Designing a minibinder against a Sphingomonas phasin

A phenylalanine on a helix early in the target chain offers a binder a broad aromatic face. It belongs to a largely helical site on a phasin family protein from Sphingomonas, and our binder is a 72-residue minibinder with three helices. All structures and outcomes here are model predictions, and none has been tested in an experiment.

Target sequence: MVDINEFANKAKEAFDEKIADPARKAHLKFVEGGSNLGLRMLDQAESNTREAFAAMRQVASAQDLSQVMKIQGDFIREQSNRSVNQAREIGELIMKFGREVVTPTKEE

Starting binder sequence: PSEEEKLSMDPEELERRARESMLEINIKQTITALIALVRMGAPESLINRAIRILRRLGVSPSDIEQVLRIAA

Predicted structure:
Amino acid sequence: MVDINEFANKAKEAFDEKIADPARKAHLKFVEGGSNLGLRMLDQAESNTREAFAAMRQVASAQDLSQVMKIQGDFIREQSNRSVNQAREIGELIMKFGREVVTPTKEE
Amino acid sequence: PSEEEKLSMDPEELERRARESMLEINIKQTITALIALVRMGAPESLINRAIRILRRLGVSPSDIEQVLRIAA
């Protein structure tokens, strides 16, 4: 059971520390067209939702309790791995965006 | 808790718990995305898409409103 308030507060704090704070320290300005980052996050959420419902369909078709536990375990492991990769993707987008804003001049 | 104990559980209860566990991770990730969208000033169309995902995952409108207040 998810405690929505507790989790949302922690997620906001993490977002500020991991994404907003580094952008501010680098004197980056969030461009109003920052929808690329938001779109990527939404695409990730939609993909995760599809995988979750696919796993639930597998559970509904399972022949015994052992199969249910295997499907659940495999899904949790896969989702955890996806979460790590998705967080890395978001971080890379933030860093790429920052480089484009402060790209060095020709005097390298 | 043993393998035999789990096999003696009500199959409907075990299936329900498996679904809840699968949804919990997805709910958390979707809330994270919603907070990020709001704090970055994303268009309402993207914010509404995230809200629709949470509704499909069974998150109540009042809980979604609270997440939006926190993200503001």

Mutations are always in the binder. Each variant is built on, and compared with, the baseline, meaning the best design so far.

1. Problem: Binder Leu46, in helix 2, rests on target Leu39 and Leu42. If the binder carried L46Q, would its predicted binding get stronger? Solution: Yes, it would, and L46Q enters the baseline. Glutamine keeps both contacts, and binder Leu7 reaches target Met69. Possibly this spot suits a side chain with a greasy stem and a polar tip.

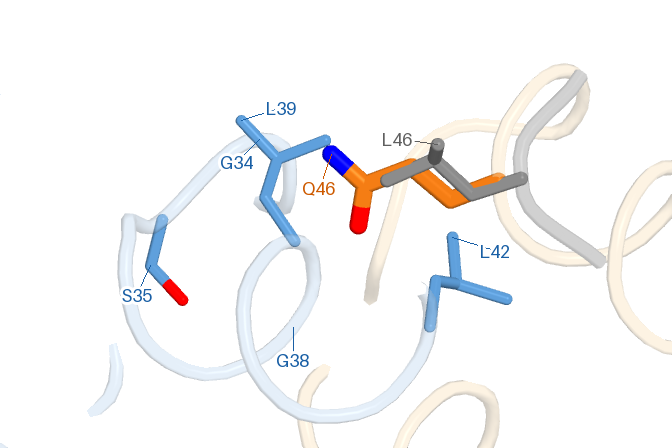
L46Q beside target Ser35, Leu39 and Leu42, with the old side chain gray, the new one orange and target residues blue. Each close-up shows one of several predicted models, with close polar atoms joined by dashes; the text follows the consensus of the predictions, so the two can differ.

2. Problem: Binder Ile35, in helix 1, packs against target Ala8, Ala11 and Lys12. Is the predicted effect of I35E on affinity enhancing, neutral or detrimental? Solution: Neutral, so the baseline stays. Glutamate finds no steady partner, and the binder shifts, losing contacts with target Val2, Ile4 and Phe7. A new hydrogen bond from binder Gln46 to target Ser35 may compensate.

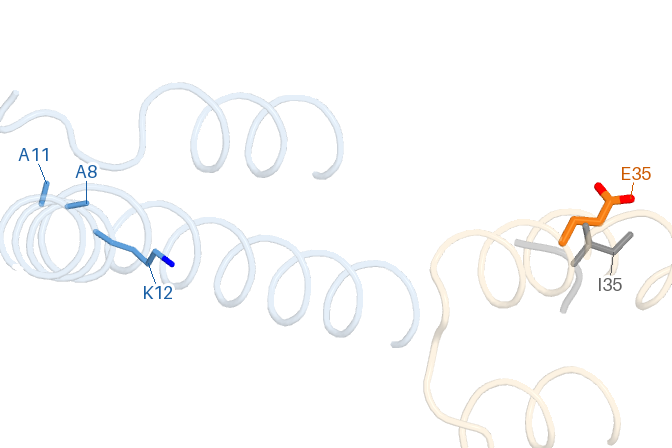
I35E with target Ala8, Ala11 and Lys12.

3. Problem: Binder Lys28 lies on target Phe7, loop residue Pro43 has no steady contact, and Ile70 in helix 3 meets target Asn5, Ala8, Asn9 and Lys12. Do K28G, P43Y and I70Y disrupt the modelled association? Solution: Yes, it weakens, and they are dropped. Gly28 and Tyr43 hold nothing, while Tyr70 keeps only target Ala8 and Asn9. Lost packing or a glycine-loosened helix 1 could be responsible.

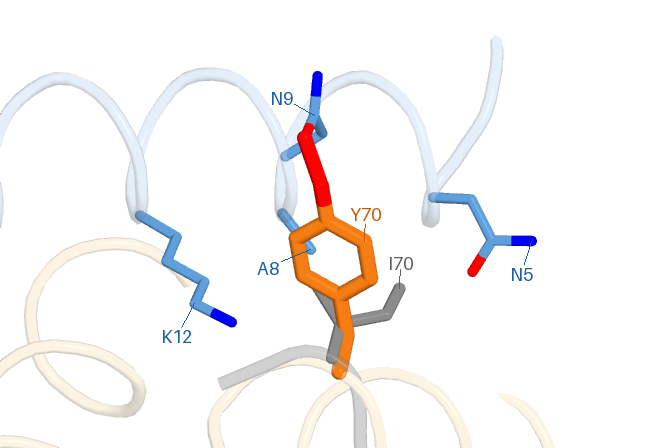
I70Y with target Asn5, Ala8, Asn9 and Lys12.

4. Problem: Binder loop residues Met9 and Ala72 graze target Leu65 and Lys12, respectively, and Asp63 in helix 3 touches target Ile4. Can you tell whether M9A, D63E and A72S improve or worsen predicted binding? Solution: Neither; the baseline stands. Glu63 still meets target Ile4, and the loop positions, now without steady contacts, probably had little to lose.

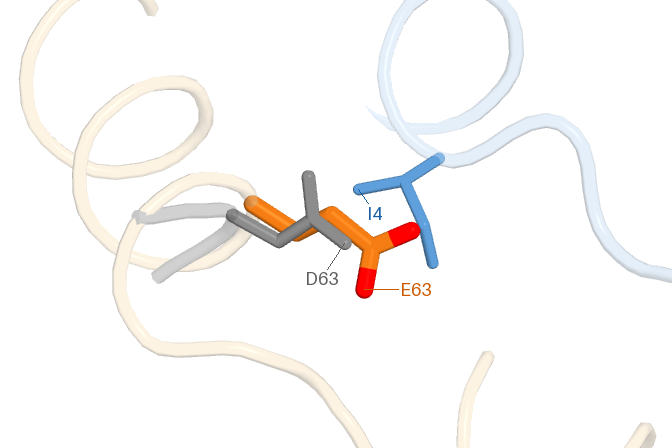
D63E with target Ile4.

5. Problem: Binder Gln46 sits against target Leu39 and Leu42. Would Q46E strengthen predicted binding? Solution: No, it would stay about the same, and glutamine remains. Glutamate holds target Leu39 but leaves Leu42. That a charge is tolerated suggests a position partly open to water.

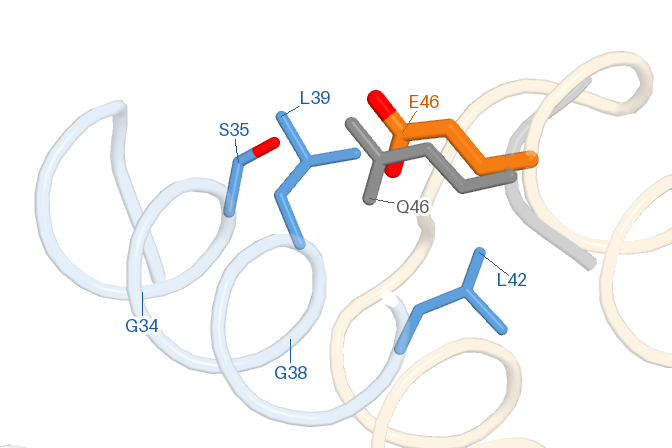
Q46E with target Ser35, Leu39 and Leu42.

6. Problem: In helix 1, binder Glu15 packs on target Val59 and Val68, Gln29 hydrogen-bonds to target Asn48, and Thr32 brushes target Phe7, Ala11 and Met41. How would you classify the predicted effect of E15I, Q29S and T32V? Solution: Neutral, and none is kept. Ile15 retains only target Val68, Ser29 loses the hydrogen bond, and Val32 settles on target Phe7. Gains and losses may cancel.

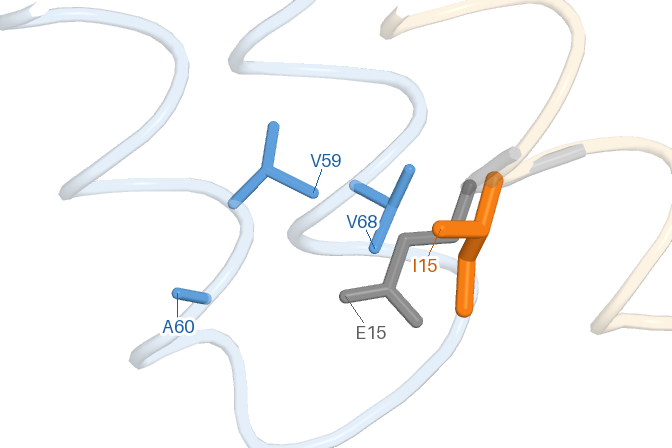
E15I with target Val59, Ala60 and Val68.

7. Problem: Binder Arg19, in helix 1, only skims target Met56 and Val59. Does R19E disrupt the modelled association? Solution: No, it is essentially unaffected, and arginine stays. Glu19 packs on target Met56. These neighbours are uncharged, which may be why reversing the charge matters so little.

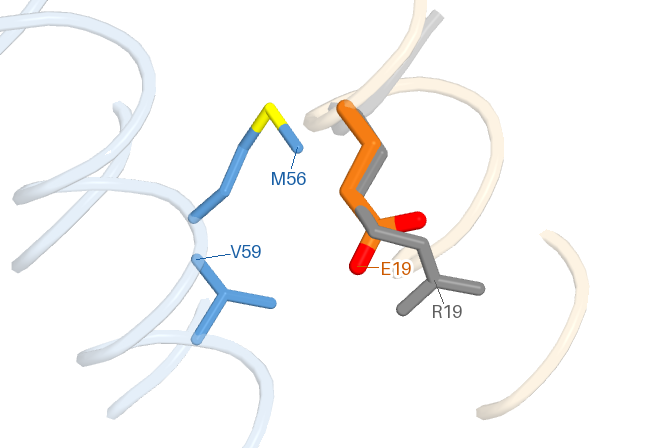
R19E with target Met56 and Val59.

8. Problem: Binder Ala50, in helix 2, lightly touches target Leu42. Does A50S improve or worsen predicted binding? Solution: It worsens it and is discarded. Serine touches just as lightly, but binder Gln46 loses target Leu42, while binder Thr32 gains target Met41. The contacts explain little; serine's weaker preference for helices may contribute.

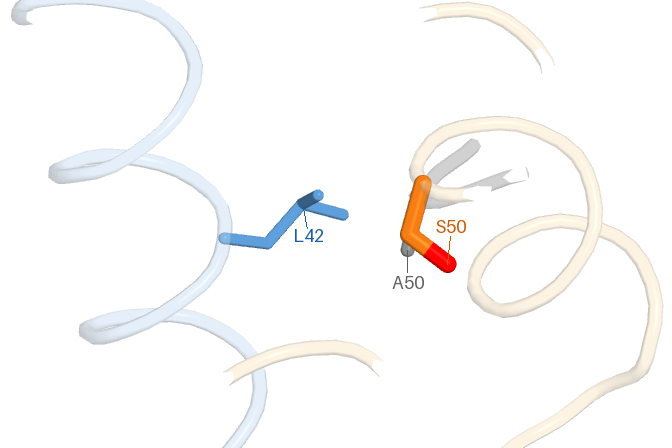
A50S with target Leu42.

9. Problem: In helix 1, binder Ala18 meets target Gln72, and Ala36 meets target Phe15 and Met41. With A18V and A36N, would predicted binding get stronger? Solution: Yes, and both join the baseline. Val18 adds target Val68, Asn36 keeps alanine's partners, and binder Ser21 hydrogen-bonds to target Gln72. Slightly larger side chains may fill spare room, though neither can be credited alone.

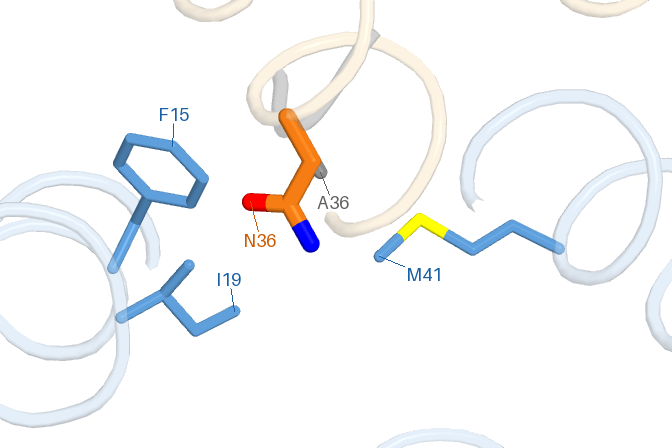
A36N with target Phe15, Ile19 and Met41.

10. Problem: Binder Gln29 hydrogen-bonds to target Asn48 and Ser83, and binder Leu37 packs on target Gly38 and Leu42. Binder Arg39 lies against target Lys12 and Phe15 and forms a salt bridge with Asp16. Are Q29N, L37Y and R39Y predicted to be enhancing, neutral or detrimental? Solution: Strongly detrimental, so the baseline holds. No reliable bound arrangement emerges, leaving no contacts to read. Crowding by the tyrosines in helix 1 is one guess.

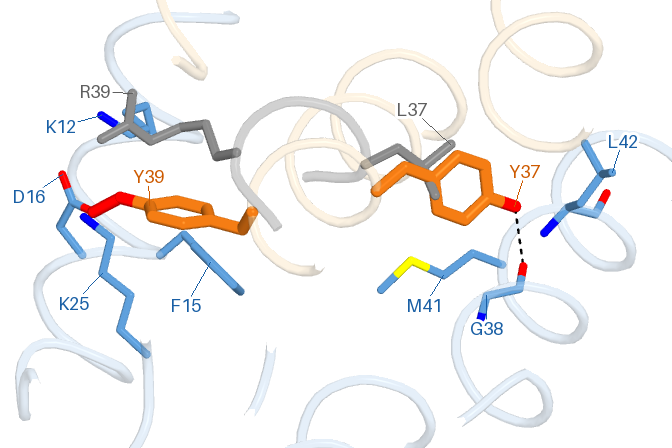
R39Y and L37Y with target Lys12, Phe15, Asp16, Gly38 and Leu42.

11. Problem: Binder Glu15 now grazes target Val59, Lys28 rests on target Val2 and Phe7, and Ile31 covers target Ile4, Phe7 and Ala8. Do E15V, K28M and I31V disrupt the modelled association? Solution: No, it hardly changes, and they are left behind. Val15 makes only glancing contact, and Val31 loses target Ile4. Met28 keeps lysine's partners, suggesting that the side chain's length matters more there than its charge.

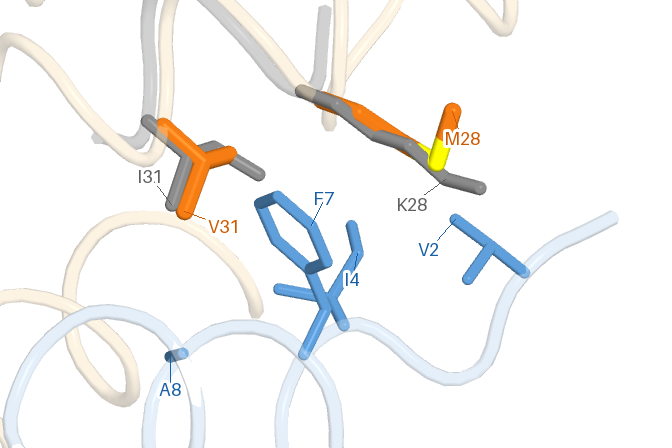
I31V and K28M with target Val2, Ile4, Phe7 and Ala8.

12. Problem: Binder Val18 sits on target Val68 and Gln72, and Leu23, further along helix 1, on target Met56. Can you tell which way V18H and L23Y move predicted binding? Solution: They worsen it greatly and are dropped. His18 hydrogen-bonds to target Gln72 and reaches Phe75 but leaves Val68, while Tyr23 stays on target Met56. Binder Ser21 loses its hydrogen bond and Met22 changes partners, so the rings may be unsettling this stretch.

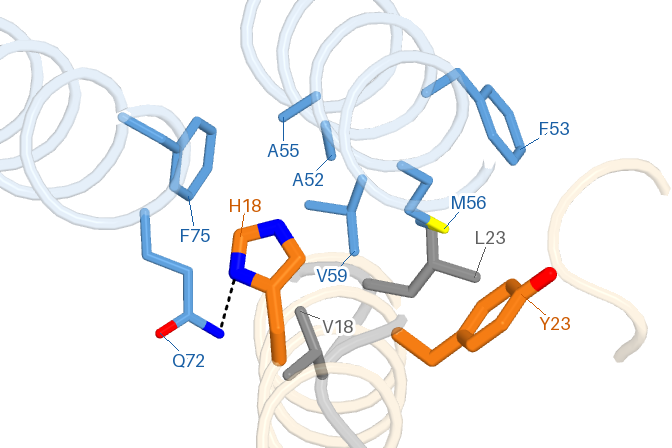
V18H and L23Y with target Met56, Val59, Gln72 and Phe75.

13. Problem: In helix 2, binder Arg49 packs on target Leu42 and forms salt bridges with Asp43 and Glu46, while binder Leu57 brushes target Thr49. Would R49L and L57F strengthen predicted binding? Solution: No, it would weaken sharply, and the baseline stays. The model cannot place the binder with confidence. Removing the partner of the target's acids is a plausible cause, but the added phenylalanine could also be responsible.

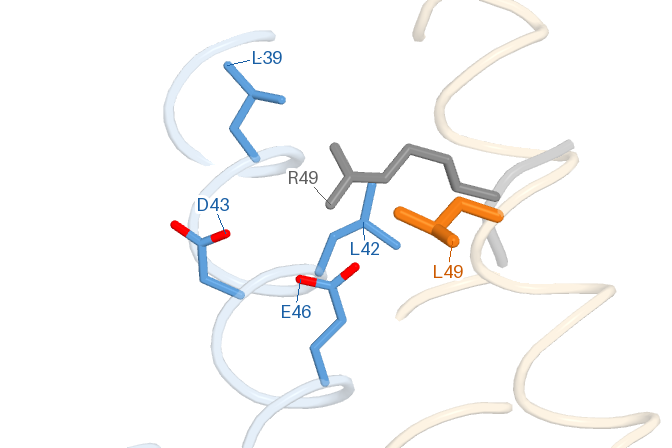
R49L with target Leu39, Leu42, Asp43 and Glu46.

14. Problem: Binder Met22, in helix 1, nestles among target Ala55, Met56, Val59, Ile71, Gln72 and Phe75. How would you classify the predicted effect of M22I? Solution: Enhancing, and it enters the baseline. Ile22 packs on target Ala52, Ala55, Met56 and Phe75, and binder Ile25 moves from target Gln79 to Phe75. A compact, less flexible side chain may fit this hydrophobic pocket better despite its shorter reach.

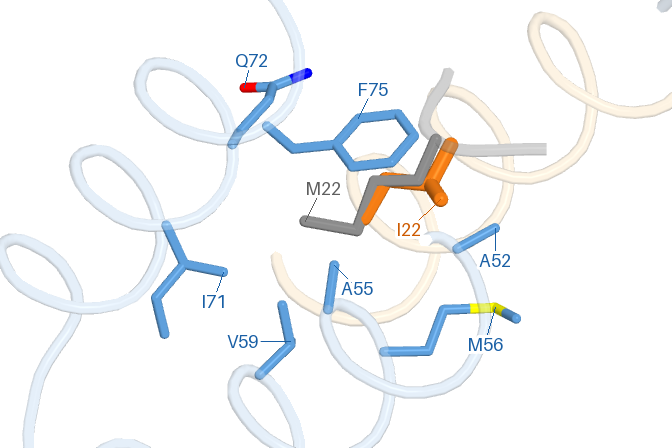
M22I with target Ala52, Ala55, Met56 and Phe75.

15. Problem: Binder Gln66, in helix 3, makes faint contact with target Ile4 and Asn5. Does Q66E disrupt the modelled association? Solution: No, it is about unchanged, and glutamine stays. Glu66 hydrogen-bonds to target Asn5, but such a bond probably gains little where water can do the same job.

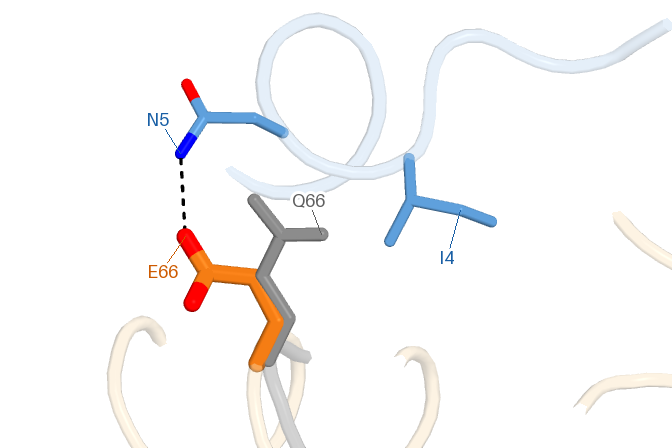
Q66E with target Ile4 and Asn5.

16. Problem: Binder Leu14, early in helix 1, packs on target Leu65, Val68 and Met69. Does L14W improve or worsen predicted binding? Solution: It worsens it, so leucine remains. Tryptophan leaves that patch for target Gln72, and binder Pro11 loses target Leu65. The ring seems too bulky to sit where leucine does.

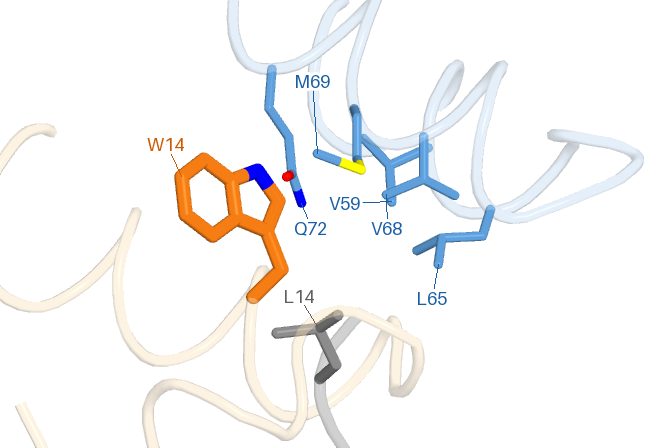
L14W with target Leu65, Val68, Met69 and Gln72.

17. Problem: Binder Ile22 contacts target Ala52, Ala55, Met56 and Phe75, and binder Thr30 skims target Thr49. With I22L and T30N, would predicted binding get stronger? Solution: No, it would stay about level, and neither is kept. Leu22 loses only target Ala52, and Asn30 hydrogen-bonds to target Thr49. The pocket may accept either branched side chain, unless the new bond masks a loss.

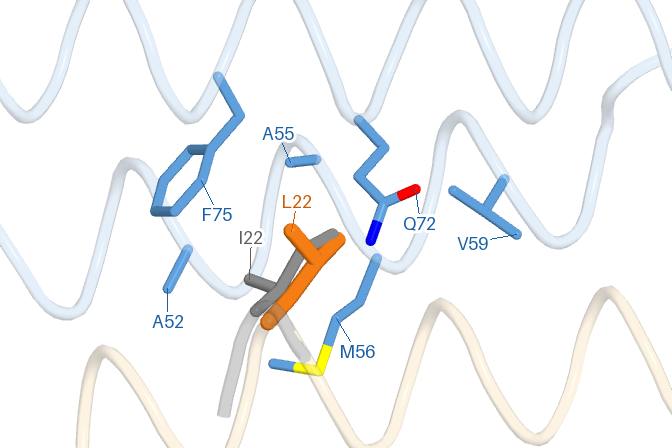
I22L with target Ala52, Ala55, Met56 and Phe75.

18. Problem: Binder Arg39 packs on target Lys12 and Phe15 and pairs with Asp16. Binder Gln46 now hydrogen-bonds to target Ser35 and touches Gly38, Leu39 and Leu42. Is the predicted effect of R39G with Q46A enhancing, neutral or detrimental? Solution: Detrimental, and both are dropped. Gly39 merely grazes target Phe15, and Ala46 target Leu42. Lost packing and polar bonds probably explain it, though each mutation's share is unknown.

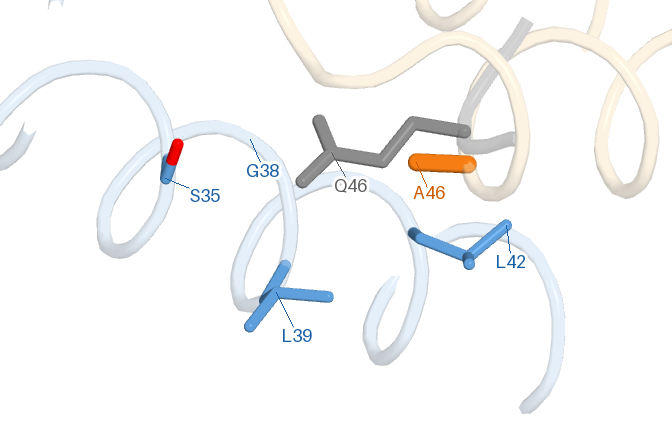
Q46A with target Ser35, Gly38, Leu39 and Leu42.

19. Problem: Binder Gln29 touches target Asn48 and Gln79 and hydrogen-bonds to Ser83, while binder Ala33 brushes target Ala45. Binder Arg39 pairs with target Asp16, lying on Phe15 and close to the like-charged Lys12. Do Q29N, A33V and R39K disrupt the modelled association? Solution: No, they promote it and join the baseline. Asn29 keeps only faint contacts, Val33 packs on target Met41 and Ala45, and Lys39 holds target Lys12 and Phe15 without the salt bridge. Binder Arg49 gains a salt bridge with target Asp43. Better packing may outweigh the lost bonds, but no mutation is isolated.

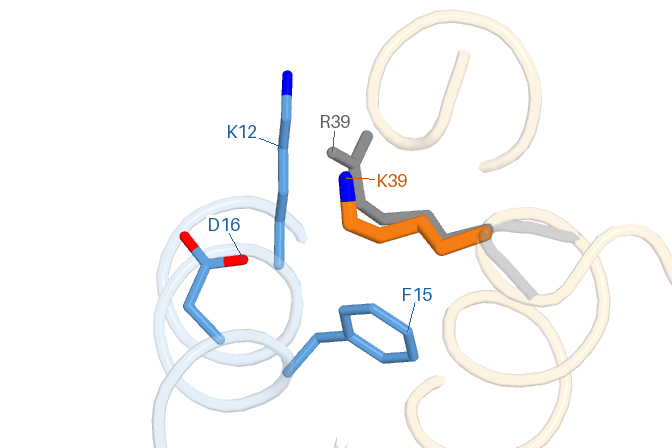
R39K with target Lys12, Phe15 and Asp16.

This last baseline is the best design overall. It carries A18V, M22I, Q29N, A33V, A36N, R39K and L46Q, is predicted to bind far better than the start, and has a confidently modelled interface.

Final binder sequence: PSEEEKLSMDPEELERRVRESILEINIKNTITVLINLVKMGAPESQINRAIRILRRLGVSPSDIEQVLRIAA

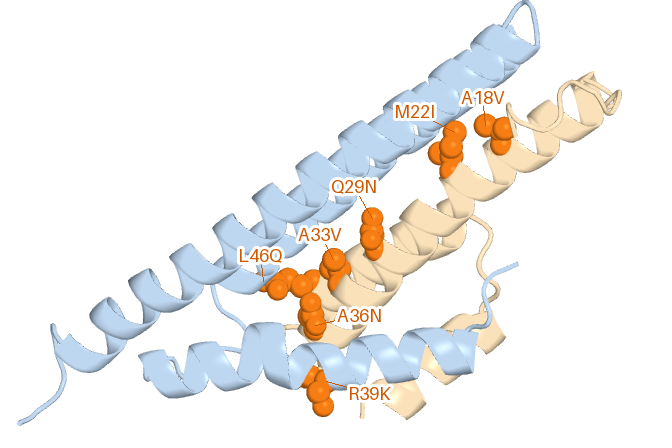
The final complex, with the target pale blue, the binder pale orange and side chains that differ from the start as orange spheres.

What does this target want from a binder? The predictions favor modest hydrophobic side chains along helix 1: leucine at binder position 14 for target Leu65, Val68 and Met69, and isoleucine or perhaps leucine at 22 for the pocket by target Met56 and Phe75. Valines at binder positions 18 and 33 fit this pattern, although each arrives with other mutations. Around target Phe15, the best model places binder Asn36, Met40 and the long stem of Lys39.

On helix 2, the predictions favor glutamine or glutamate at binder position 46, beside target Leu39, and alanine over serine at 50. They also suggest keeping binder Arg49 opposite target Asp43 and Glu46. Binder positions 19 and 66 look tolerant of a change in charge.

The predictions argue against large rings at these contacts and against cutting contact residues back to glycine. Every variant that does either fares worse, though only L14W is tested alone. An added hydrogen bond is no guarantee of a predicted gain; a close fit appears to matter more.